Side-chain recognition between a minibinder and a DUF2513 protein

Target, a putative DUF2513 protein from Rhodobacterales (possibly one domain of it): MAEMAMWGIDMRRDDELIRKYMFEMEDAPEWVVWFMPDEGDEEGEAKYYHLRLLADEGFLQETGPNGCNFRITNAGHDFIGMMRDEGLWKQMKIRASTVVPRYGLRLLFEVGNAIVRNRLAELGVPLD

Starting minibinder, 74 residues: NDDDDEDGPPTPRQERIVLDFLEENHPEVEKSLDLLDAAQADFMKRNPGLSPKKMAKYMKLFVKTYHEMQRLHQ

Predicted starting complex, target first:
């Protein structure tokens, strides 16, 4: 975190950037994506920061000698599926913010899982 | 002088360098991410004088070539 920060750059996690970057990863033509920001490229540094946060939580796998090879994990694909549903995505953010105003990625994902489980129960699909 | 444009796309010469390096030193690179990691690390070790931008361009080329070799060896 501090090592990734540049003076004057806001390195806060942004949910819409998380969503954007995961869609870019899924839409990429190849399953391993190399990414490293140029020095002074504020947008690129923010992107790298978000990819690293996604990797920290297991939605991406980071490999390579300098940690710049990224691929989507199975959990990452699940998260993307939630993100692509506009209604579910909005519900996830609203409910997560009710529990913790500055929620993390893990809570956001677990709220999404809870909403999906409730929908299955309403449809009569056995859970577990 | 294909290598002078650090911000430009990979040149045919750079693509040849990566392909030759892989064929000579890492012939089975396409089989796993661990092998890709090793090939990238080996190239970095052997070419310490490259600028950060040039090294980044080569690292990206290794990933591209990894995918191309997977398609060819399917």
């Amino acid at each position: 975190m501090a090592e990734m920060a540049m003076w004057g750059i806001d390195m806060r996690r942004d949910d819409e950037l998380i969503r954007k970057y995961m869609f870019e990863m899924e839409d990429a033509p190849e399953w391993v994506v190399w990414f490293m920001p140029d020095e002074g490229d504020e947008e690129g540094e923010a992107k790298y920061y978000h990819l690293r946060l996604l990797a920290d939580e297991g939605f991406l796998q980071e490999t390579g000698p300098n940690g710049c090879n990224f691929r989507i994990t199975n959990a990452g694909h699940d998260f993307i599926g939630m993100m692509r549903d506009e209604g579910l995505w909005k519900q996830m953010k609203i409910r997560a913010s009710t529990v913790v105003p500055r929620y993390g990625l893990r809570l956001l994902f677990e709220v999404g899982n809870a909403i999906v489980r409730n929908r299955l129960a309403e449809l009569g699909v056995p859970l577990d | 002088n294909d290598d002078d444009d650090e911000d430009g796309p990979p040149t045919p010469r750079q693509e040849r360098i990566v392909l030759d390096f892989l064929e000579e030193n890492h012939p089975e690179v396409e089989k796993s991410l661990d092998l890709l990691d090793a090939a990238q690390a080996d190239f970095m070790k052997r070419n310490p004088g490259l600028s950060p931008k040039k090294m980044a361009k080569y690292m990206k080329l290794f990933v591209k070539t990894y995918h191309e070799m997977q398609r060819l060896h399917q």

The site comprised two stretches of target loop, E30 to D38 and G64 to N66, with the strand residues T63, N69 and R71. Binder helix 3 lay along the first stretch, including its tryptophans W31 and W34, while helix 2 mainly faced target T63 to N69. All structures and effects on binding were computed, and none was measured. Every mutation was made in the binder, on the running best.

1. D37Y in helix 2, with R71Y in helix 3, scored below the starting design. D37 had hydrogen-bonded to target N69 and the G64 backbone, and binder R71 had formed a salt bridge with target E30. The variant had no reliable pose, and either lost charge could have been responsible.

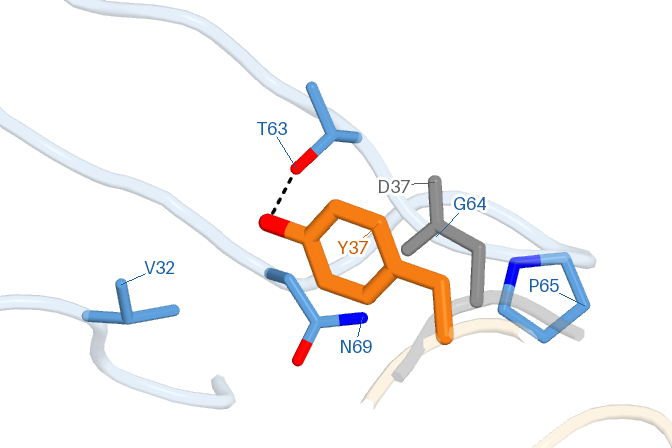
D37Y near target T63, G64 and N69, with the old side chain gray, the new one orange and target residues blue. Here and below, any dashes link polar atoms that lie close in one sampled model; a bond that most other predictions lack is treated as absent in the text.

2. L33Q, in helix 2, reduced predicted binding. Leucine had rested against target W31 and V32, and the variant could not be placed with confidence. A polar amide was probably a poor partner for these nonpolar groups.

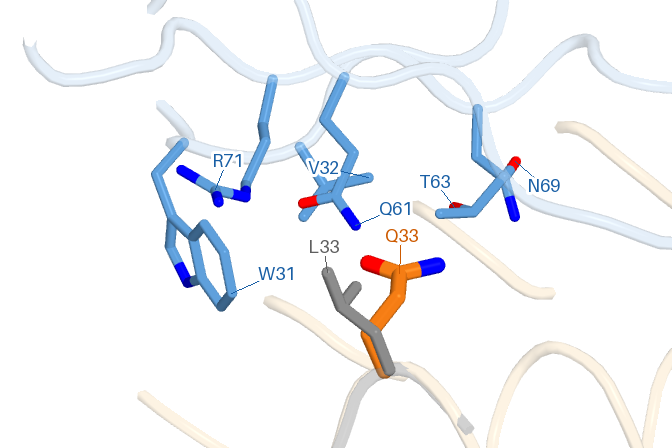
L33Q overlaid on the earlier pose, near target W31 and V32.

3. N25D, in helix 1, left predicted binding essentially unchanged. Neither residue made steady contact with the target, which presumably explained why the added charge mattered little. The starting design remained the running best.

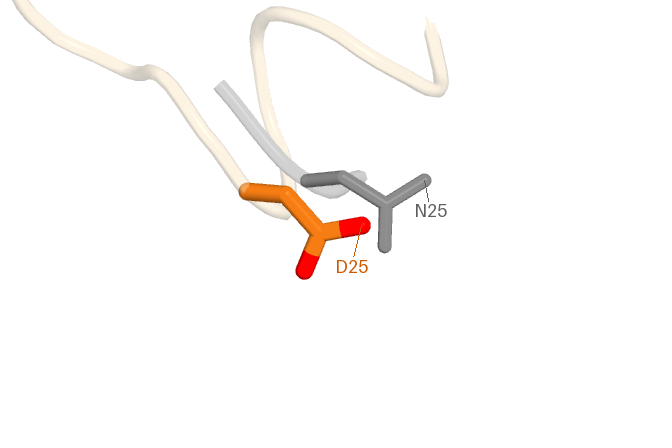
N25D, with no target residue close enough to draw.

4. With Q40F in helix 2, predicted affinity fell sharply. Glutamine had packed against target P65 and hydrogen-bonded to target N69. No dependable pose emerged for phenylalanine, whose ring is bulkier and cannot supply that bond.

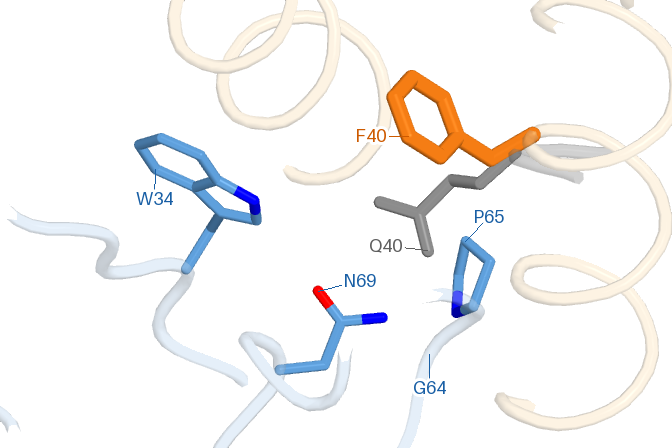
Q40F overlaid on the earlier pose, near target W34, P65 and N69.

5. D37E in helix 2, with K64T in helix 3, improved predicted binding and became the running best. Glutamate kept the aspartate's contacts and added a hydrogen bond to target T63, perhaps through its longer reach. Binder residue 64 only grazed target E30 in either form. Elsewhere, binder M44 gained a contact, while V63 and H67 each lost one. This variant alone could not apportion the credit.

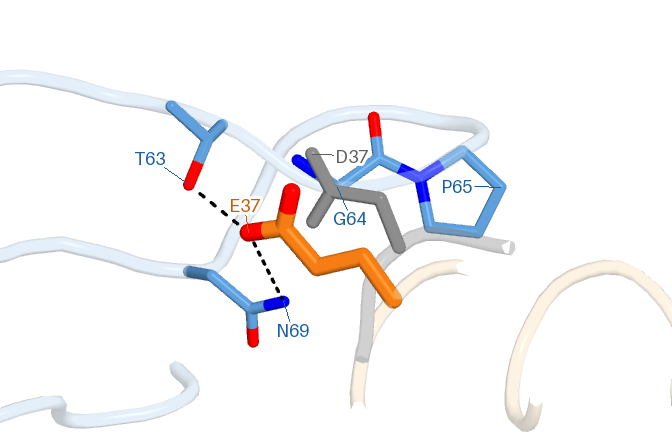
D37E beside target T63, G64 and N69.

6. P52R and H67Q, both in helix 3, together scored far below the running best. P52 had made no steady target contact, whereas H67 had packed against target E30 and V32 and hydrogen-bonded to the W31 and V32 backbone. With no trustworthy pose to inspect, suspicion fell mainly on the loss of histidine.

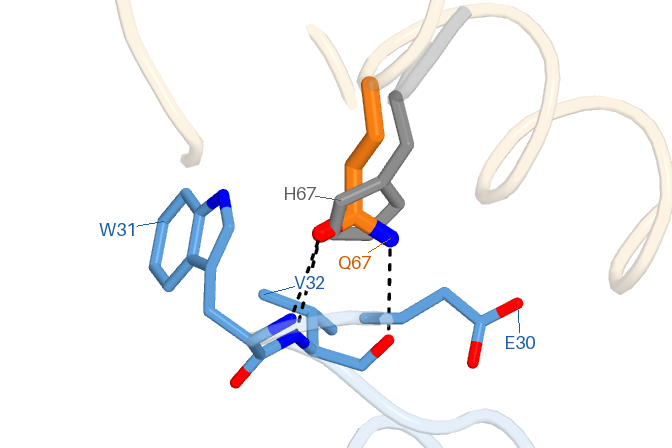
H67Q, from the double variant, near target E30, W31 and V32.

7. H67Q alone also greatly reduced predicted binding. Again the pose was uncertain, so P52R was not needed for the loss. Glutamine can form hydrogen bonds, but apparently could not replace a flat ring that both packed against the target loop and bonded to its backbone.

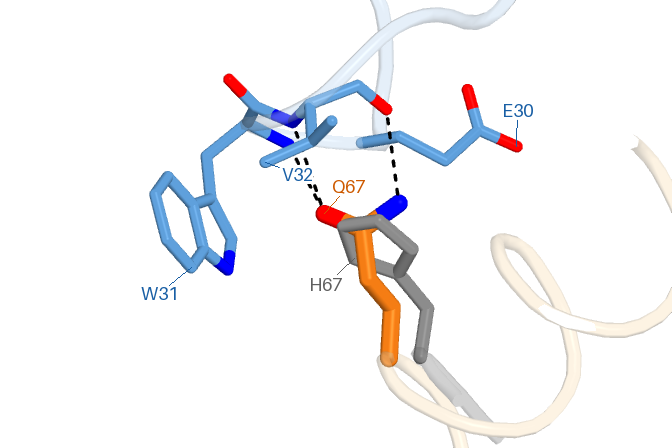
H67Q alone, near target E30, W31 and V32.

8. Predicted affinity fell steeply with A41W in helix 2 and H67Y in helix 3, and no clear pose was found. Tryptophan may have crowded target P65, which the small alanine had touched. Tyrosine kept a ring at position 67 but lacked the nitrogens with which histidine could bond to the target backbone. The two effects were not separated.

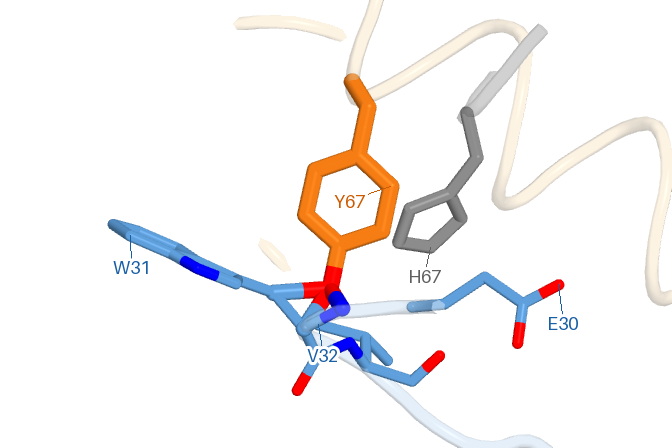
H67Y near target E30, W31 and V32.

9. A56N and the reversion T64K, both in helix 3, scored far above the running best and were carried forward. Alanine had only brushed target W34 and M36; asparagine hydrogen-bonded to target W34, D38 and the M36 backbone. The restored lysine made no steady contact. Binder Q40 gained packing on target W34, while A41, M44 and V63 each lost a contact. The new bonds, from an amide that both donates and accepts, were the likeliest explanation, although A56N was not tested alone.

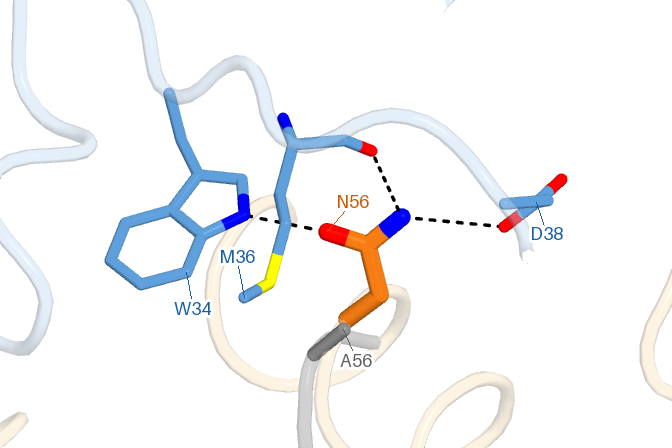
A56N beside target W34, M36 and D38.

10. K60A, in helix 3, raised predicted affinity and gave the next running best. Alanine packed against target W34 as lysine had, and binder V63 regained contact with that ring. Removing a long, charged side chain may have let the helix settle more closely on the tryptophan.

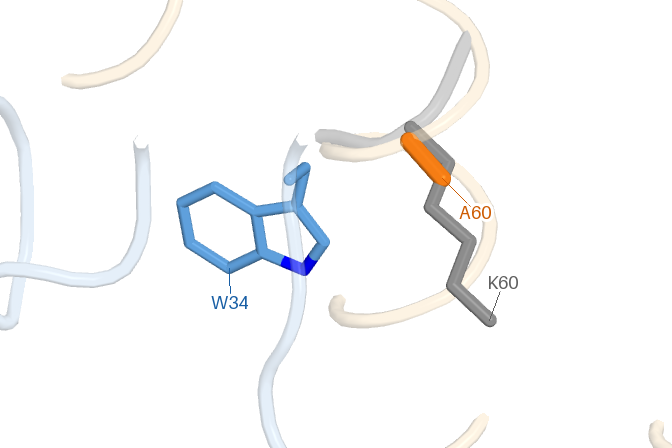
K60A beside target W34.

11. Predicted binding was much reduced by E37Y and Q40F in helix 2. Both original residues had hydrogen-bonded to target N69, and E37 also to target T63 and G64. Two aromatic rings probably suited this polar patch poorly, though no reliable pose showed how. Since Q40F had been damaging alone, the tyrosine's share was unclear.

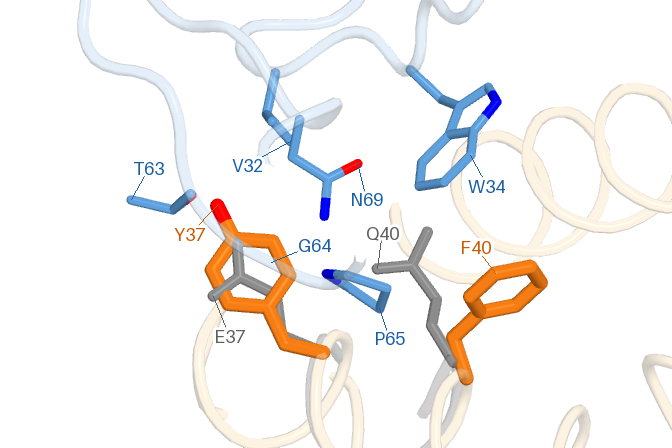
E37Y and Q40F overlaid on the earlier pose, near target T63, P65 and N69.

12. Y66I, in helix 3, scored far below the running best. Tyrosine had lain against target W31 and V32, but isoleucine made no steady contact, suggesting that hydrophobicity without the ring's reach was insufficient. Other contacts shifted too: binder E37 lost its bond to target N69, and binder H67 bonded to the backbone of target P29 instead of W31.

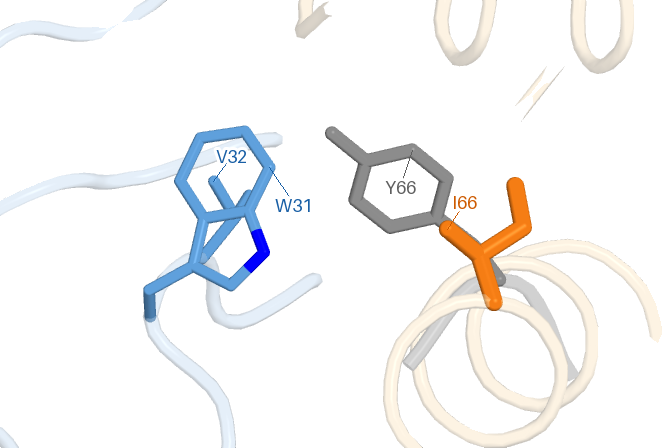
Y66I near target W31 and V32.

13. E37I with M44Q, both in helix 2, caused a large fall in predicted affinity. Isoleucine still packed against target T63 and G64 but could form none of glutamate's hydrogen bonds. Q44 traded methionine's packing on target P65 for a bond to target N66. Binder N56 also lost its bonds to target W34 and M36. Either mutation could have contributed.

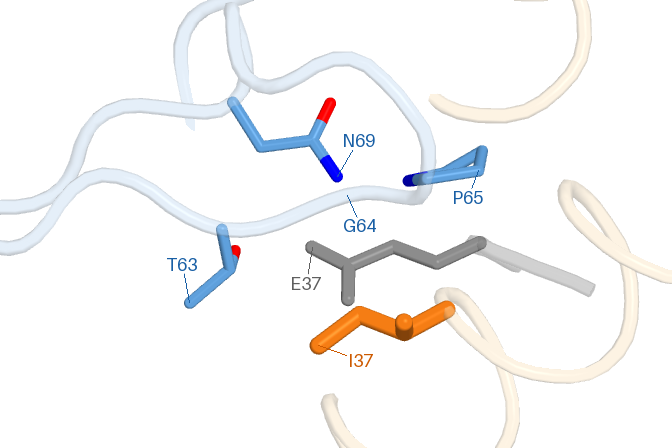
E37I near target T63, G64 and N69.

14. M44R, in helix 2, reduced predicted binding. Arginine packed against and hydrogen-bonded to target N66, but both it and binder Q40 were out of contact with target P65. Nonpolar cover for the proline seemed worth more than the new bond.

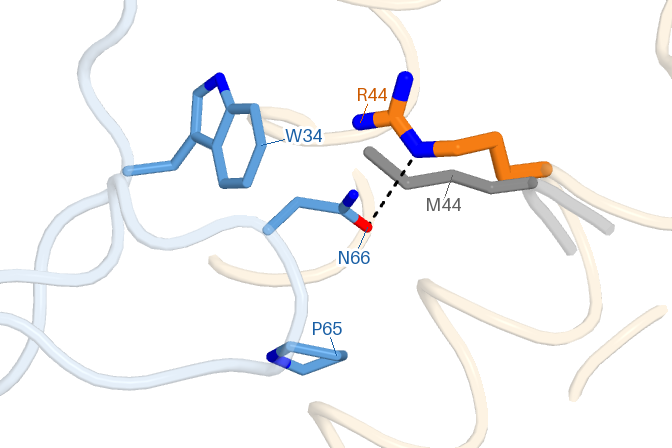
M44R near target P65 and N66.

15. Predicted affinity fell markedly with V63Q in helix 3. Glutamine retained valine's packing on target V32 and W34, reached V33 and bonded to the V32 backbone, while binder A60 lost contact with target W34. The mostly added contacts did not explain the result; burying a polar amide may have been costly.

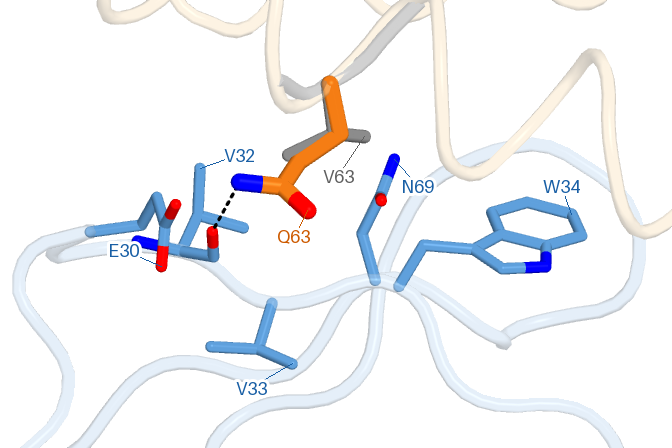
V63Q beside target V32, V33 and W34.

16. M59L, in helix 3, scored far below the running best. Leucine packed against target W34 as methionine had, but binder N56 lost its hydrogen bonds to target W34, M36 and D38. The branched side chain may have altered the fit around the tryptophan enough to disturb that network.

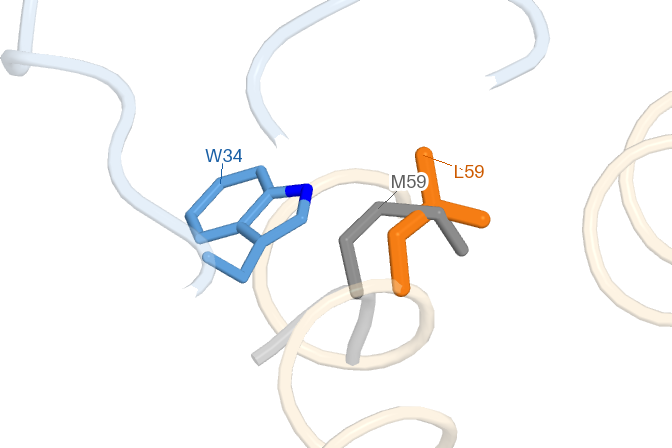
M59L beside target W34.

17. Together, N56L and V63S in helix 3 greatly reduced predicted binding. The pose was left uncertain. Leucine could not make asparagine's bonds to target W34, M36 and D38, and serine offered less nonpolar surface than valine to target V32 and W34. Either change might have sufficed.

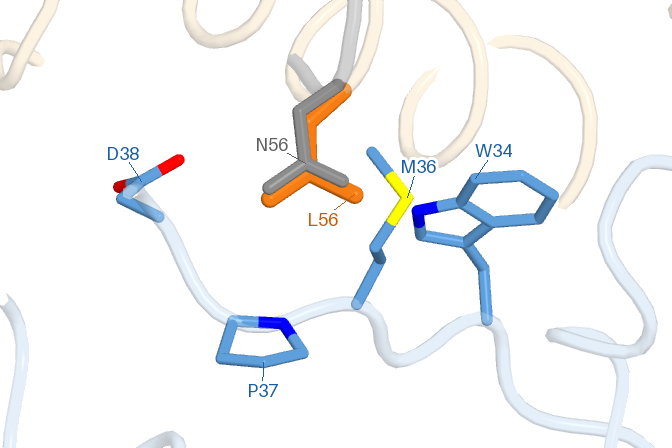
N56L overlaid on the earlier pose, near target W34, M36 and D38.

18. The reversion E37D, in helix 2, lowered predicted affinity. Aspartate made the same contacts with target T63, G64 and N69, and binder H67 even gained a bond to the target V32 backbone, so contacts gave no explanation. The variant did isolate a preference for glutamate, whose extra methylene perhaps allowed better bonding geometry.

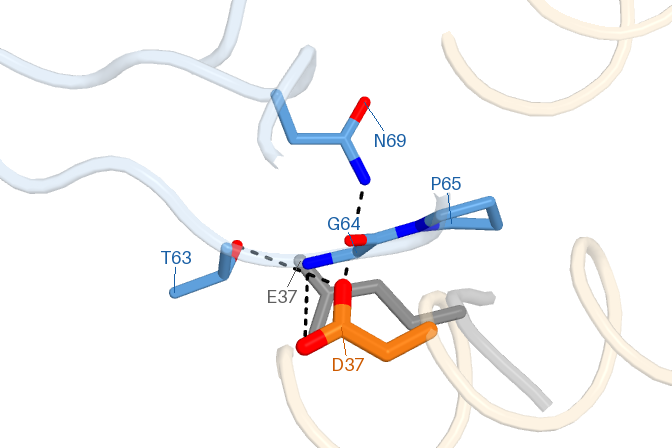
E37D beside target T63, G64 and N69.

19. V63Q combined with H67W, both in helix 3, scored far below the running best. No convincing pose was obtained. The larger indole may not have fitted where histidine had met target E30 to V32, but V63Q had already been costly alone, so tryptophan's own effect remained unknown.

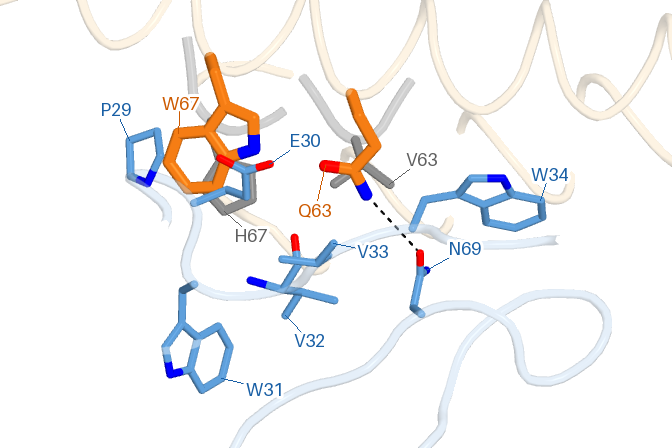
H67W and V63Q near target E30, W31, V32 and W34.

The best design overall was variant 10, carrying D37E, A56N and K60A. It scored far above the starting design, and its interface was predicted with confidence.

Final sequence: NDDDDEDGPPTPRQERIVLDFLEENHPEVEKSLDLLEAAQADFMKRNPGLSPKKMNKYMALFVKTYHEMQRLHQ

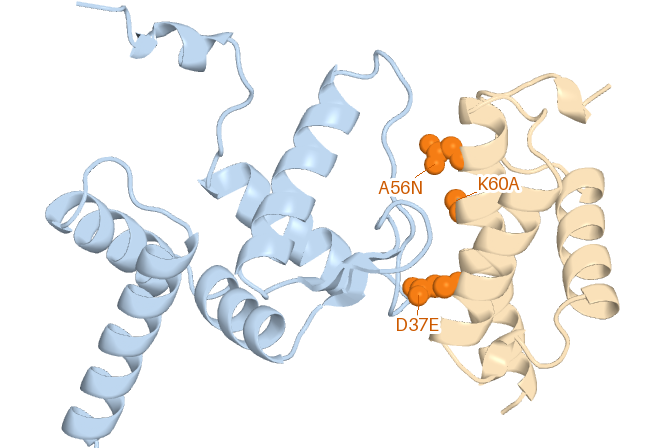
The final complex, with the target pale blue, the binder pale orange and side chains that differ from the start as orange spheres.

The predictions favored close nonpolar packing around the target's two tryptophans. Target W34 was best served by flexible M59, small A60 and compact V63 on the binder, and target W31 and V32 by hydrophobic L33 and aromatic Y66. Binder Q70 also bonded to target W31 but was never varied. On target P65, binder M44 was preferred to arginine.

Around that packing, the predictions favored polar side chains of particular length and shape: binder E37 for target T63, G64 and N69, Q40 for N69, N56 for W34, M36 and D38, and H67 for the W31 backbone. They argued against replacing these hydrogen-bonding residues with bulky or nonpolar ones, and against polar groups at binder positions 33, 44 and 63, even where a new hydrogen bond formed. Similar chemistry was no guarantee either, since E37D, M59L and H67Q each reduced predicted binding.